# Mutating a nanobody against a bacterial HPt protein

The target was a bacterial protein containing an HPt (histidine phosphotransfer) domain. The site on it was mostly helical, with a hydrophobic patch and several acidic side chains, one of them on an adjoining loop.

Target sequence: MTDTPIHSTLAHDPEFRDLVSAFVEELSARTGRIVNSIGRGDLDAAADLLHQLKGAAGIYGFNPIYQAAAEVEKLARDGSSEISERAKDLASLCKRATSTPE

Starting nanobody: QVQLVESGGGLVQAGGSLRLSCVVSGSLFSKAYMGWYRQAPGKQRELVAAIGRRGGALYVDSVKGRFTISKDNAKKTVYLQMNSLKPEDTADYFCNLIIVGYVTYKVWGQGTQVTVSS

Backbone model:
């Protein structure tokens, strides 16, 4: 199966469900700002946004997004020519995120 | 209008403890998710701990086992107990309040400085 949803490790915990939902709702805006920063050549801004995304994804239980954001953050700080492609992969991964439990 | 006032920062030796407080004005405390963030010199602000409306707590890995977030609903106060402090914990610490509903409402405090010396 091609586009399996990514669930938070916290999705079954009613204490944090609303926070997880708020994070998932913000993801498209966050990835949009990251991609736009890269398109402008502002890799310092992209790295900052990626660092923030990495932190939030880690605490809200989205390890695949945490790891992808960490990789793209490193590419941004290194000035890698691969950053645009990998940021699009990150954006695609973020589209698979859901706040619902399986 | 909601205001968050942090206190309890200071200078402490490595291995020591501090307890931060964040007093929340207004009626939104019971509806809020609360968190502590920190920002070291030259670094970006990062989430440290969060607490849900019923007291469930989340921590980043670097502070698990050393820091405890808690709250007192009667005093409208959130605490961060910081034990076994390391120089790497030196930062400005900020309290944050989040209400999730039709729109997400967020408020930040002004911060309290923690300095951990060896």
């Amino acid at each position: 199966m091609t586009d399996t949803p990514i669930h938070s490790t916290l999705a079954h915990d009613p204490e944090f469900r609303d926070l997880v939902s708020a994070f998932v709702e913000e993801l498209s805006a966050r990835t949009g700002r990251i991609v736009n920063s890269i398109g402008r050549g502002d890799l310092d801004a992209a790295a900052d946004l990626l660092h923030q995304l990495k932190g939030a994804a880690g605490i809200y239980g989205f390890n695949p997004i945490y790891q992808a954001a960490a990789e793209v953050e490193k590419l941004a700080r290194d000035g890698s020519s691969e950053i645009s492609e990998r940021a699009k992969d990150l954006a695609s991964l973020c589209k698979r995120a859901t706040s619902t439990p399986e | 209008q909601v205001q968050l006032v942090e206190s309890g920062g200071g200078l402490v030796q490595a291995g020591g403890s501090l307890r931060l407080s964040c007093v929340v004005s207004g009626s939104l405390f019971s509806k809020a998710y609360m968190g502590w963030y920190r920002q070291a010199p030259g670094k970006q602000r990062e989430l440290v701990a969060a607490i849900g409306r019923r007291g469930g707590a989340l921590y980043v890995d670097s502070v698990k086992g050393r820091f405890t977030i808690s709250k007192d609903n009667a005093k409208k106060t959130v605490y961060l107990q910081m034990n076994s402090l390391k120089p790497e914990d030196t930062a400005d610490y900020f309290c944050n309040l989040i209400i999730v509903g039709y729109v997400t409402y967020k408020v930040w405090g002004q911060g309290t400085q923690v300095t951990v010396s060896s």

Numbering runs sequentially along each chain, with no antibody scheme. At the start, the binder's CDR2 backbone hydrogen-bonded to target Glu15, while binder Leu58 rested against the target's Leu10, Phe16 and Ile59. In CDR3, Lys106 paired with target Glu26.

All structures here were computer models, and the effects on binding were predicted from them, not measured. Each mutant was built on and compared with the incumbent, the best design so far.

## Alanine 57 to glycine, threonine 104 to isoleucine

Ala57 in CDR2 grazed target Phe16, and Thr104 in CDR3 grazed target Ala22. The pair of mutations was predicted to be helpful, and this mutant became the incumbent.

Gly57 made no lasting contact, while Ile104 lay against target Ala22 and Glu25. Binder Tyr33 moved its hydrogen bond from the target's Glu15 backbone to Asp18. Isoleucine's larger nonpolar surface may have contributed, but neither mutation was tested alone.

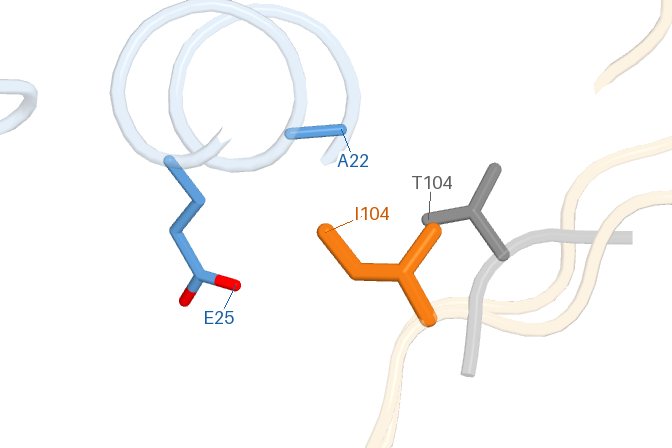
Threonine 104 (gray, old) to isoleucine (orange, new), with target Ala22 and Glu25 in blue. The close-ups each come from a single predicted structure, whose polar contacts are dashed; some don't hold up in repeat predictions, and the text doesn't count them.

## Leucine 58 to valine

In the incumbent, CDR2's Leu58 touched target Leu10, Phe16, Ile59 and Tyr60. Valine was expected to hurt badly. No reliable binding pose emerged, so the reason is a guess: a shorter side chain may not span the patch.

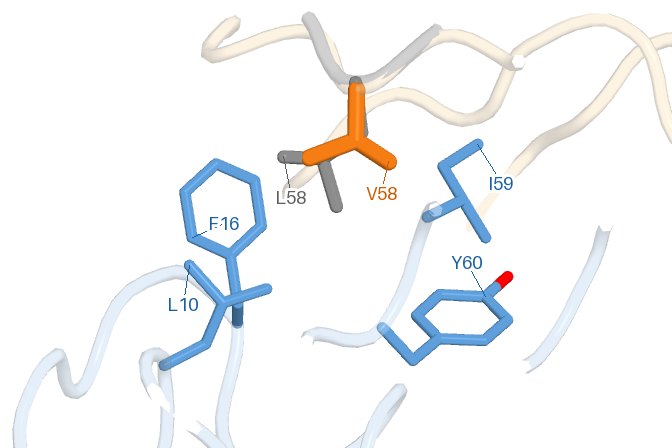
Leucine 58 to valine, overlaid on the incumbent's pose beside target Leu10, Phe16, Ile59 and Tyr60.

## Leucine 58 to phenylalanine

The same leucine on the hydrophobic patch gave way to an aromatic ring. This was predicted to be very harmful, and again the binder could not be placed with confidence. Phenylalanine is also hydrophobic, so its bulk or shape was the likely problem.

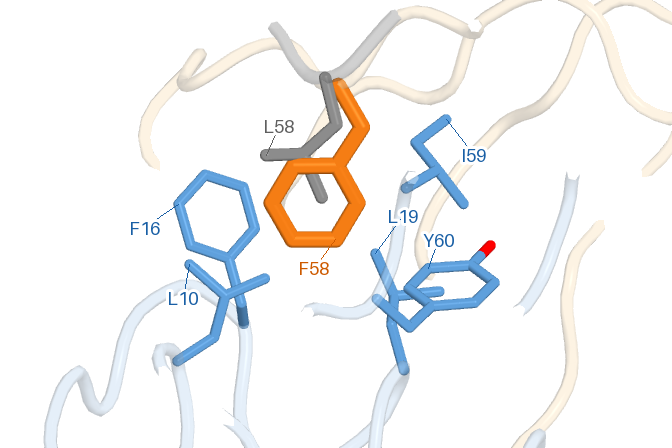
Leucine 58 to phenylalanine, overlaid on the incumbent's pose beside target Leu10, Phe16, Leu19, Ile59 and Tyr60.

## Alanine 50 to proline

Ala50 in CDR2 only brushed target Leu19, Ile59 and Tyr60. Proline was expected to help greatly and was carried forward.

Its ring settled against target Ile59 and Tyr60, and binder Val60 also reached that isoleucine. Proline adds nonpolar carbons and restricts the backbone, so it may have both filled a gap and steadied this region.

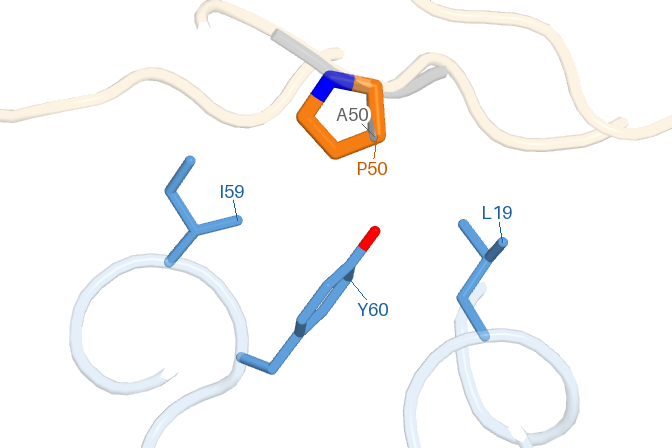
Alanine 50 to proline, with target Leu19, Ile59 and Tyr60.

## Lysine 106 to arginine

Lys106 in CDR3 formed a salt bridge with target Glu26. Predicted to be helpful, arginine joined the incumbent.

The bridge remained, and binder Ile98 gained contact with target Leu19. Arginine's flat, charged tip can engage both oxygens of a carboxylate, which may explain the preference.

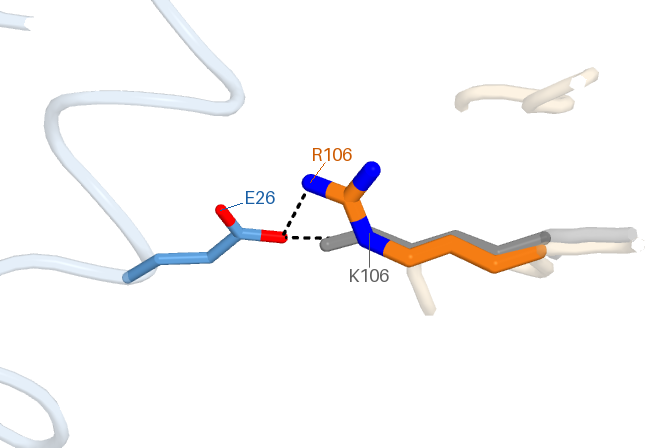
Lysine 106 to arginine, with target Glu26.

## Tyrosine 102 to glutamate

Tyr102 in CDR3 had no consistent contact with the target. The mutation was predicted to be harmless but no improvement, so the incumbent stayed. Glutamate found no partner either, probably leaving its charge clear of the target's acids.

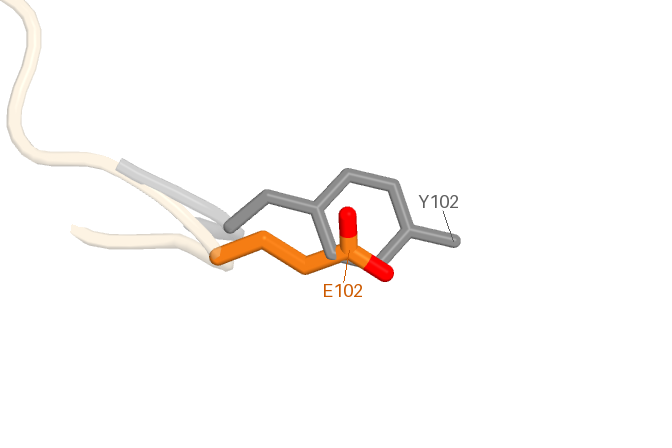
Tyrosine 102 to glutamate, with no target residue near enough to draw.

## Valine 103 to threonine

Neighbouring Val103 also lay off the interface. Threonine was expected to make little difference and was not kept. It is similar in shape to valine, and its hydroxyl gained no target contact.

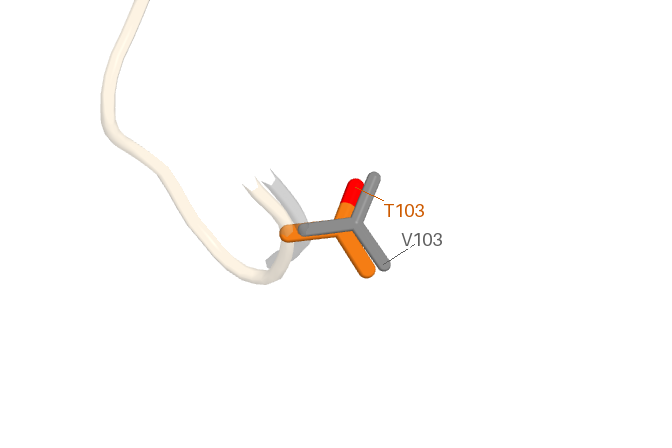
Valine 103 to threonine, with no target residue in range.

## Isoleucine 99 to valine, valine 103 to threonine

Neither CDR3 residue engaged the target steadily. Together the mutations were predicted to be neutral, and the incumbent stood. The replacements were equally uninvolved, which probably explains the result.

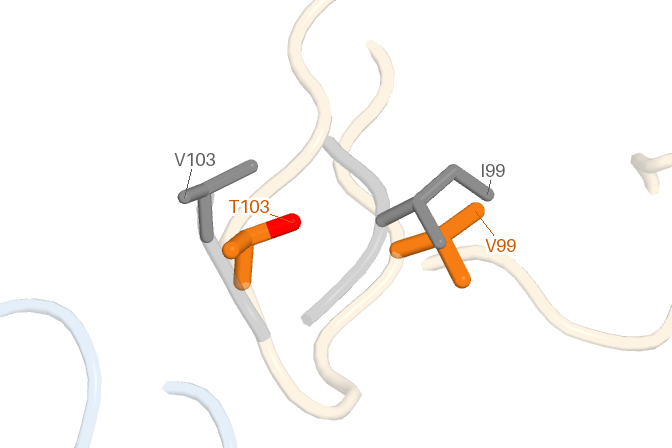
Isoleucine 99 to valine and valine 103 to threonine, with no target residue nearby.

## Valine 103 to threonine, tyrosine 105 to phenylalanine

Like Val103, CDR3's Tyr105 lacked a regular partner on the target. This pair was expected neither to help nor to hurt, and was dropped. No contacts formed, so adding one hydroxyl and removing another apparently mattered little.

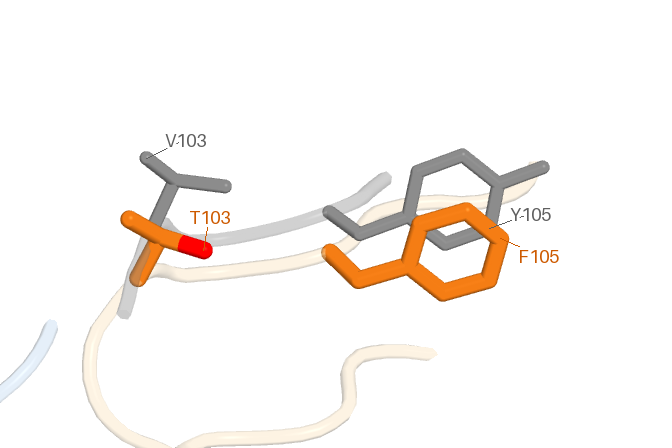
Valine 103 to threonine and tyrosine 105 to phenylalanine, with no target residue close enough to show.

## Tyrosine 33 to phenylalanine, arginine 53 to tyrosine

Tyr33 in CDR1 lay against target Asp18 and Leu19 and hydrogen-bonded to the aspartate. Arg53 in CDR2 by now only skimmed target Glu15. The combination was predicted to be harmful.

Phe33 kept the packing but lost the hydrogen bond, while Tyr53 leaned on target Pro14 and Glu15. The cost could reflect the missing hydroxyl, the loss of positive charge near an acidic surface, or both.

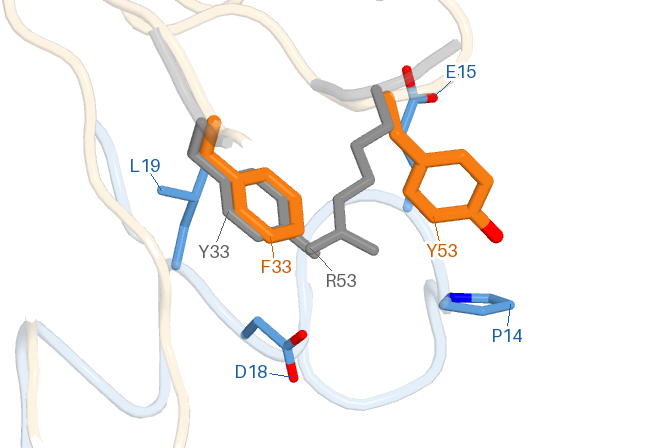
Tyrosine 33 to phenylalanine and arginine 53 to tyrosine, with target Pro14, Glu15, Asp18 and Leu19.

## Leucine 58 to alanine

In this incumbent, binder Leu58 contacted target Phe16 and Ile59. Alanine was expected to hurt severely.

It reached only Phe16, and two backbone hydrogen bonds disappeared: binder Arg45 to target Gln52, and binder Gly55 to target Glu15. Leucine therefore seemed to help seat the wider interface.

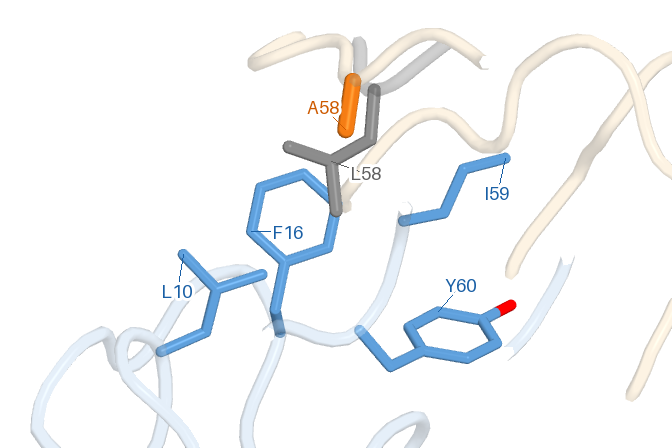
Leucine 58 to alanine, with target Leu10, Phe16, Ile59 and Tyr60.

## Isoleucine 98 to threonine, tyrosine 102 to glutamate

In CDR3, Ile98 touched target Leu19, while Tyr102 had no stable partner. The double mutant was predicted to be helpful and became the incumbent.

Thr98 lost that contact, and Glu102 merely grazed target Glu25, so the contacts do not explain the gain. Glutamate alone had made no difference, which points to threonine or to the combination.

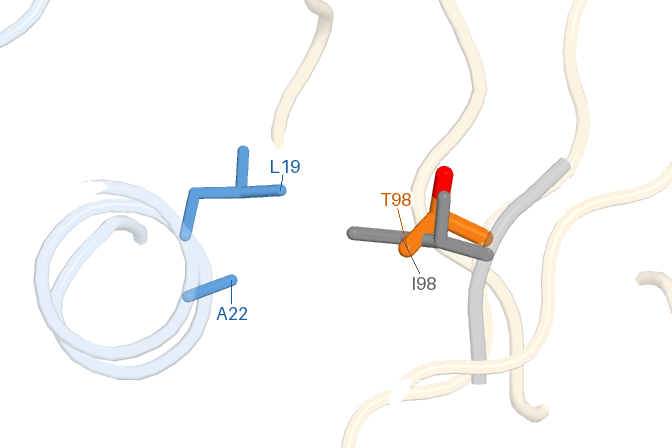
Isoleucine 98 to threonine, with target Leu19 and Ala22.

## Glycine 52 to phenylalanine, tyrosine 59 to methionine

In CDR2, Gly52 lightly touched target Glu15 and Phe16, and Tyr59 brushed target Ile59. These mutations were predicted to be very harmful, and no trustworthy pose was found. A ring in place of glycine might crowd the target's loop, although methionine could also be responsible.

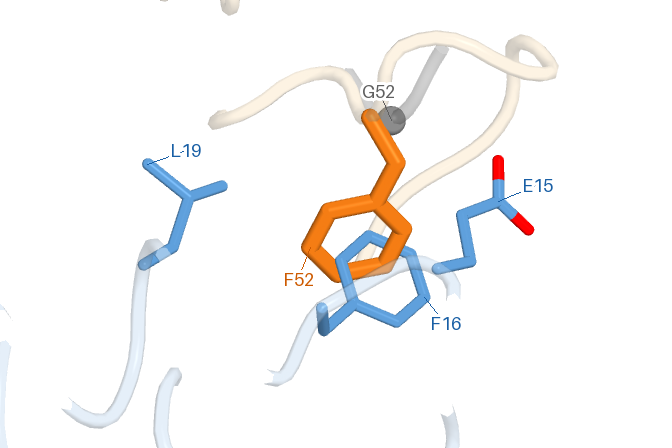
Glycine 52 to phenylalanine, overlaid on the incumbent's pose beside target Glu15, Phe16 and Leu19.

## Glycine 56 to asparagine

Gly56 in CDR2 hydrogen-bonded to target Glu15 through its backbone. Asparagine was predicted to be harmless, without benefit, and was not adopted.

It kept that bond, added another to Glu15, and rested against target Glu15 and Phe16. The cost of pulling an amide out of water may have offset the extra contacts.

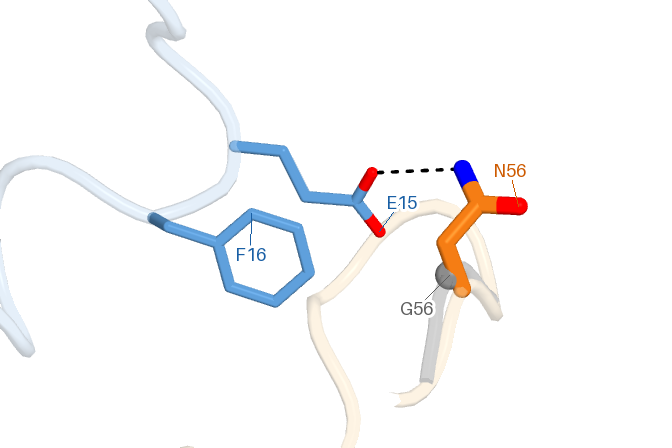
Glycine 56 to asparagine, with target Glu15 and Phe16.

## Leucine 58 to isoleucine, glutamate 102 to glycine

Binder Leu58 spanned target Leu10, Phe16, Ile59 and Tyr60, while binder Glu102 just reached target Glu25. This mutant was expected to hurt and was set aside.

Ile58 missed Tyr60, and Gly102 had no firm contact. Binder Arg53 gained a backbone bond to target Glu15 as binder Gly55 lost one, and binder Val60 left target Gly55 and Ile59. Since position 102 had tolerated change, isoleucine's different branching was the likelier cause, though it was not isolated.

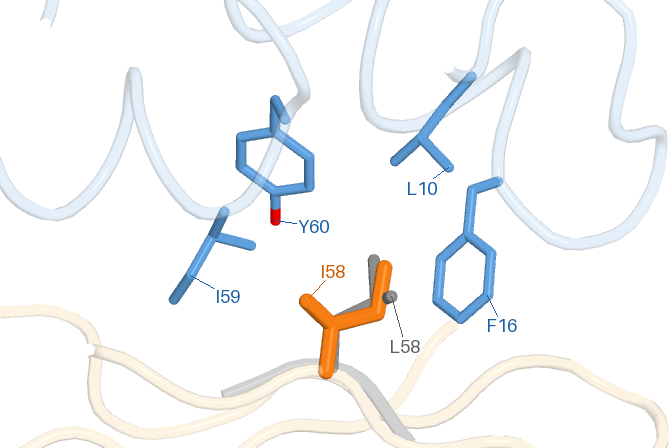
Leucine 58 to isoleucine, with target Leu10, Phe16, Ile59 and Tyr60.

## Proline 50 to alanine, isoleucine 104 to valine

Binder Pro50 pressed against target Ile59 and Tyr60, and binder Ile104 lay along target Ala22, Glu25 and Glu26. Shrinking both was predicted to be very harmful.

Ala50 made only glancing contacts, Val104 retained just Ala22, and binder Val60 lost target Ile59. New polar links, from binder Tyr33 to the target's Glu15 backbone and binder Arg53 to target Asp18, did not compensate. Proline's earlier effect suggests that its removal mattered, but valine may have added to the loss.

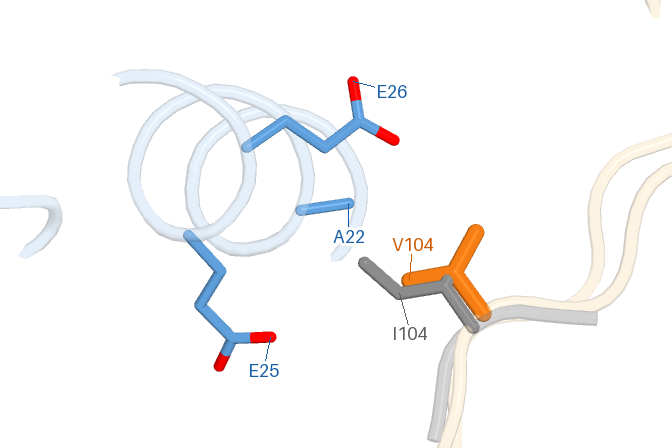
Isoleucine 104 to valine, with target Ala22, Glu25 and Glu26.

## The resulting design

The best design was the mutant that introduced isoleucine 98 to threonine and tyrosine 102 to glutamate. It also carried alanine 50 to proline, alanine 57 to glycine, threonine 104 to isoleucine and lysine 106 to arginine. It was predicted to bind far better than the start, with a confidently modelled interface.

Final sequence: QVQLVESGGGLVQAGGSLRLSCVVSGSLFSKAYMGWYRQAPGKQRELVAPIGRRGGGLYVDSVKGRFTISKDNAKKTVYLQMNSLKPEDTADYFCNLTIVGEVIYRVWGQGTQVTVSS

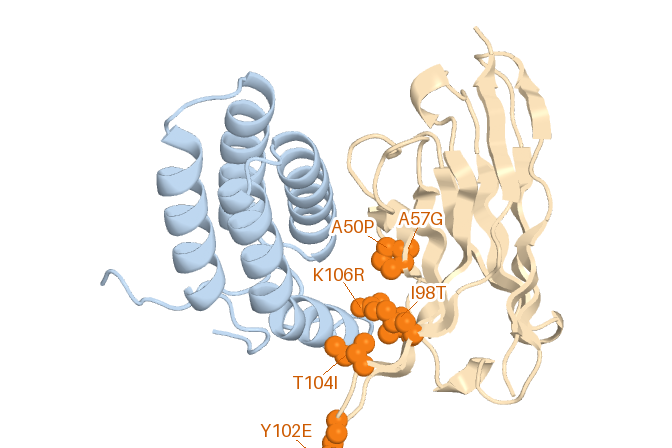
The final complex, with the target pale blue, the binder pale orange and the changed side chains as orange spheres.

## What this target wants

The predictions favored a close nonpolar fit on the target's Leu10, Phe16, Ile59 and Tyr60. That meant proline at binder position 50 and leucine at 58, with framework Leu47 and Val60 alongside. Every mutant that replaced Leu58 fared worse.

On the acidic helix, they favored arginine at binder position 106, facing target Glu26. They also supported isoleucine at 104 and tyrosine at 33, though only through paired mutations. The backbone of binder residues 54 to 56 held target Glu15. Framework Lys43, Arg45, Glu46 and Asp61 added polar contacts whose importance went untested.

The predictions argued against reshaping binder Leu58 or returning Pro50 to alanine and, less certainly, against bulk at position 52. The changes tried at 56, 99, 103 and 105 offered nothing, even where they added contacts.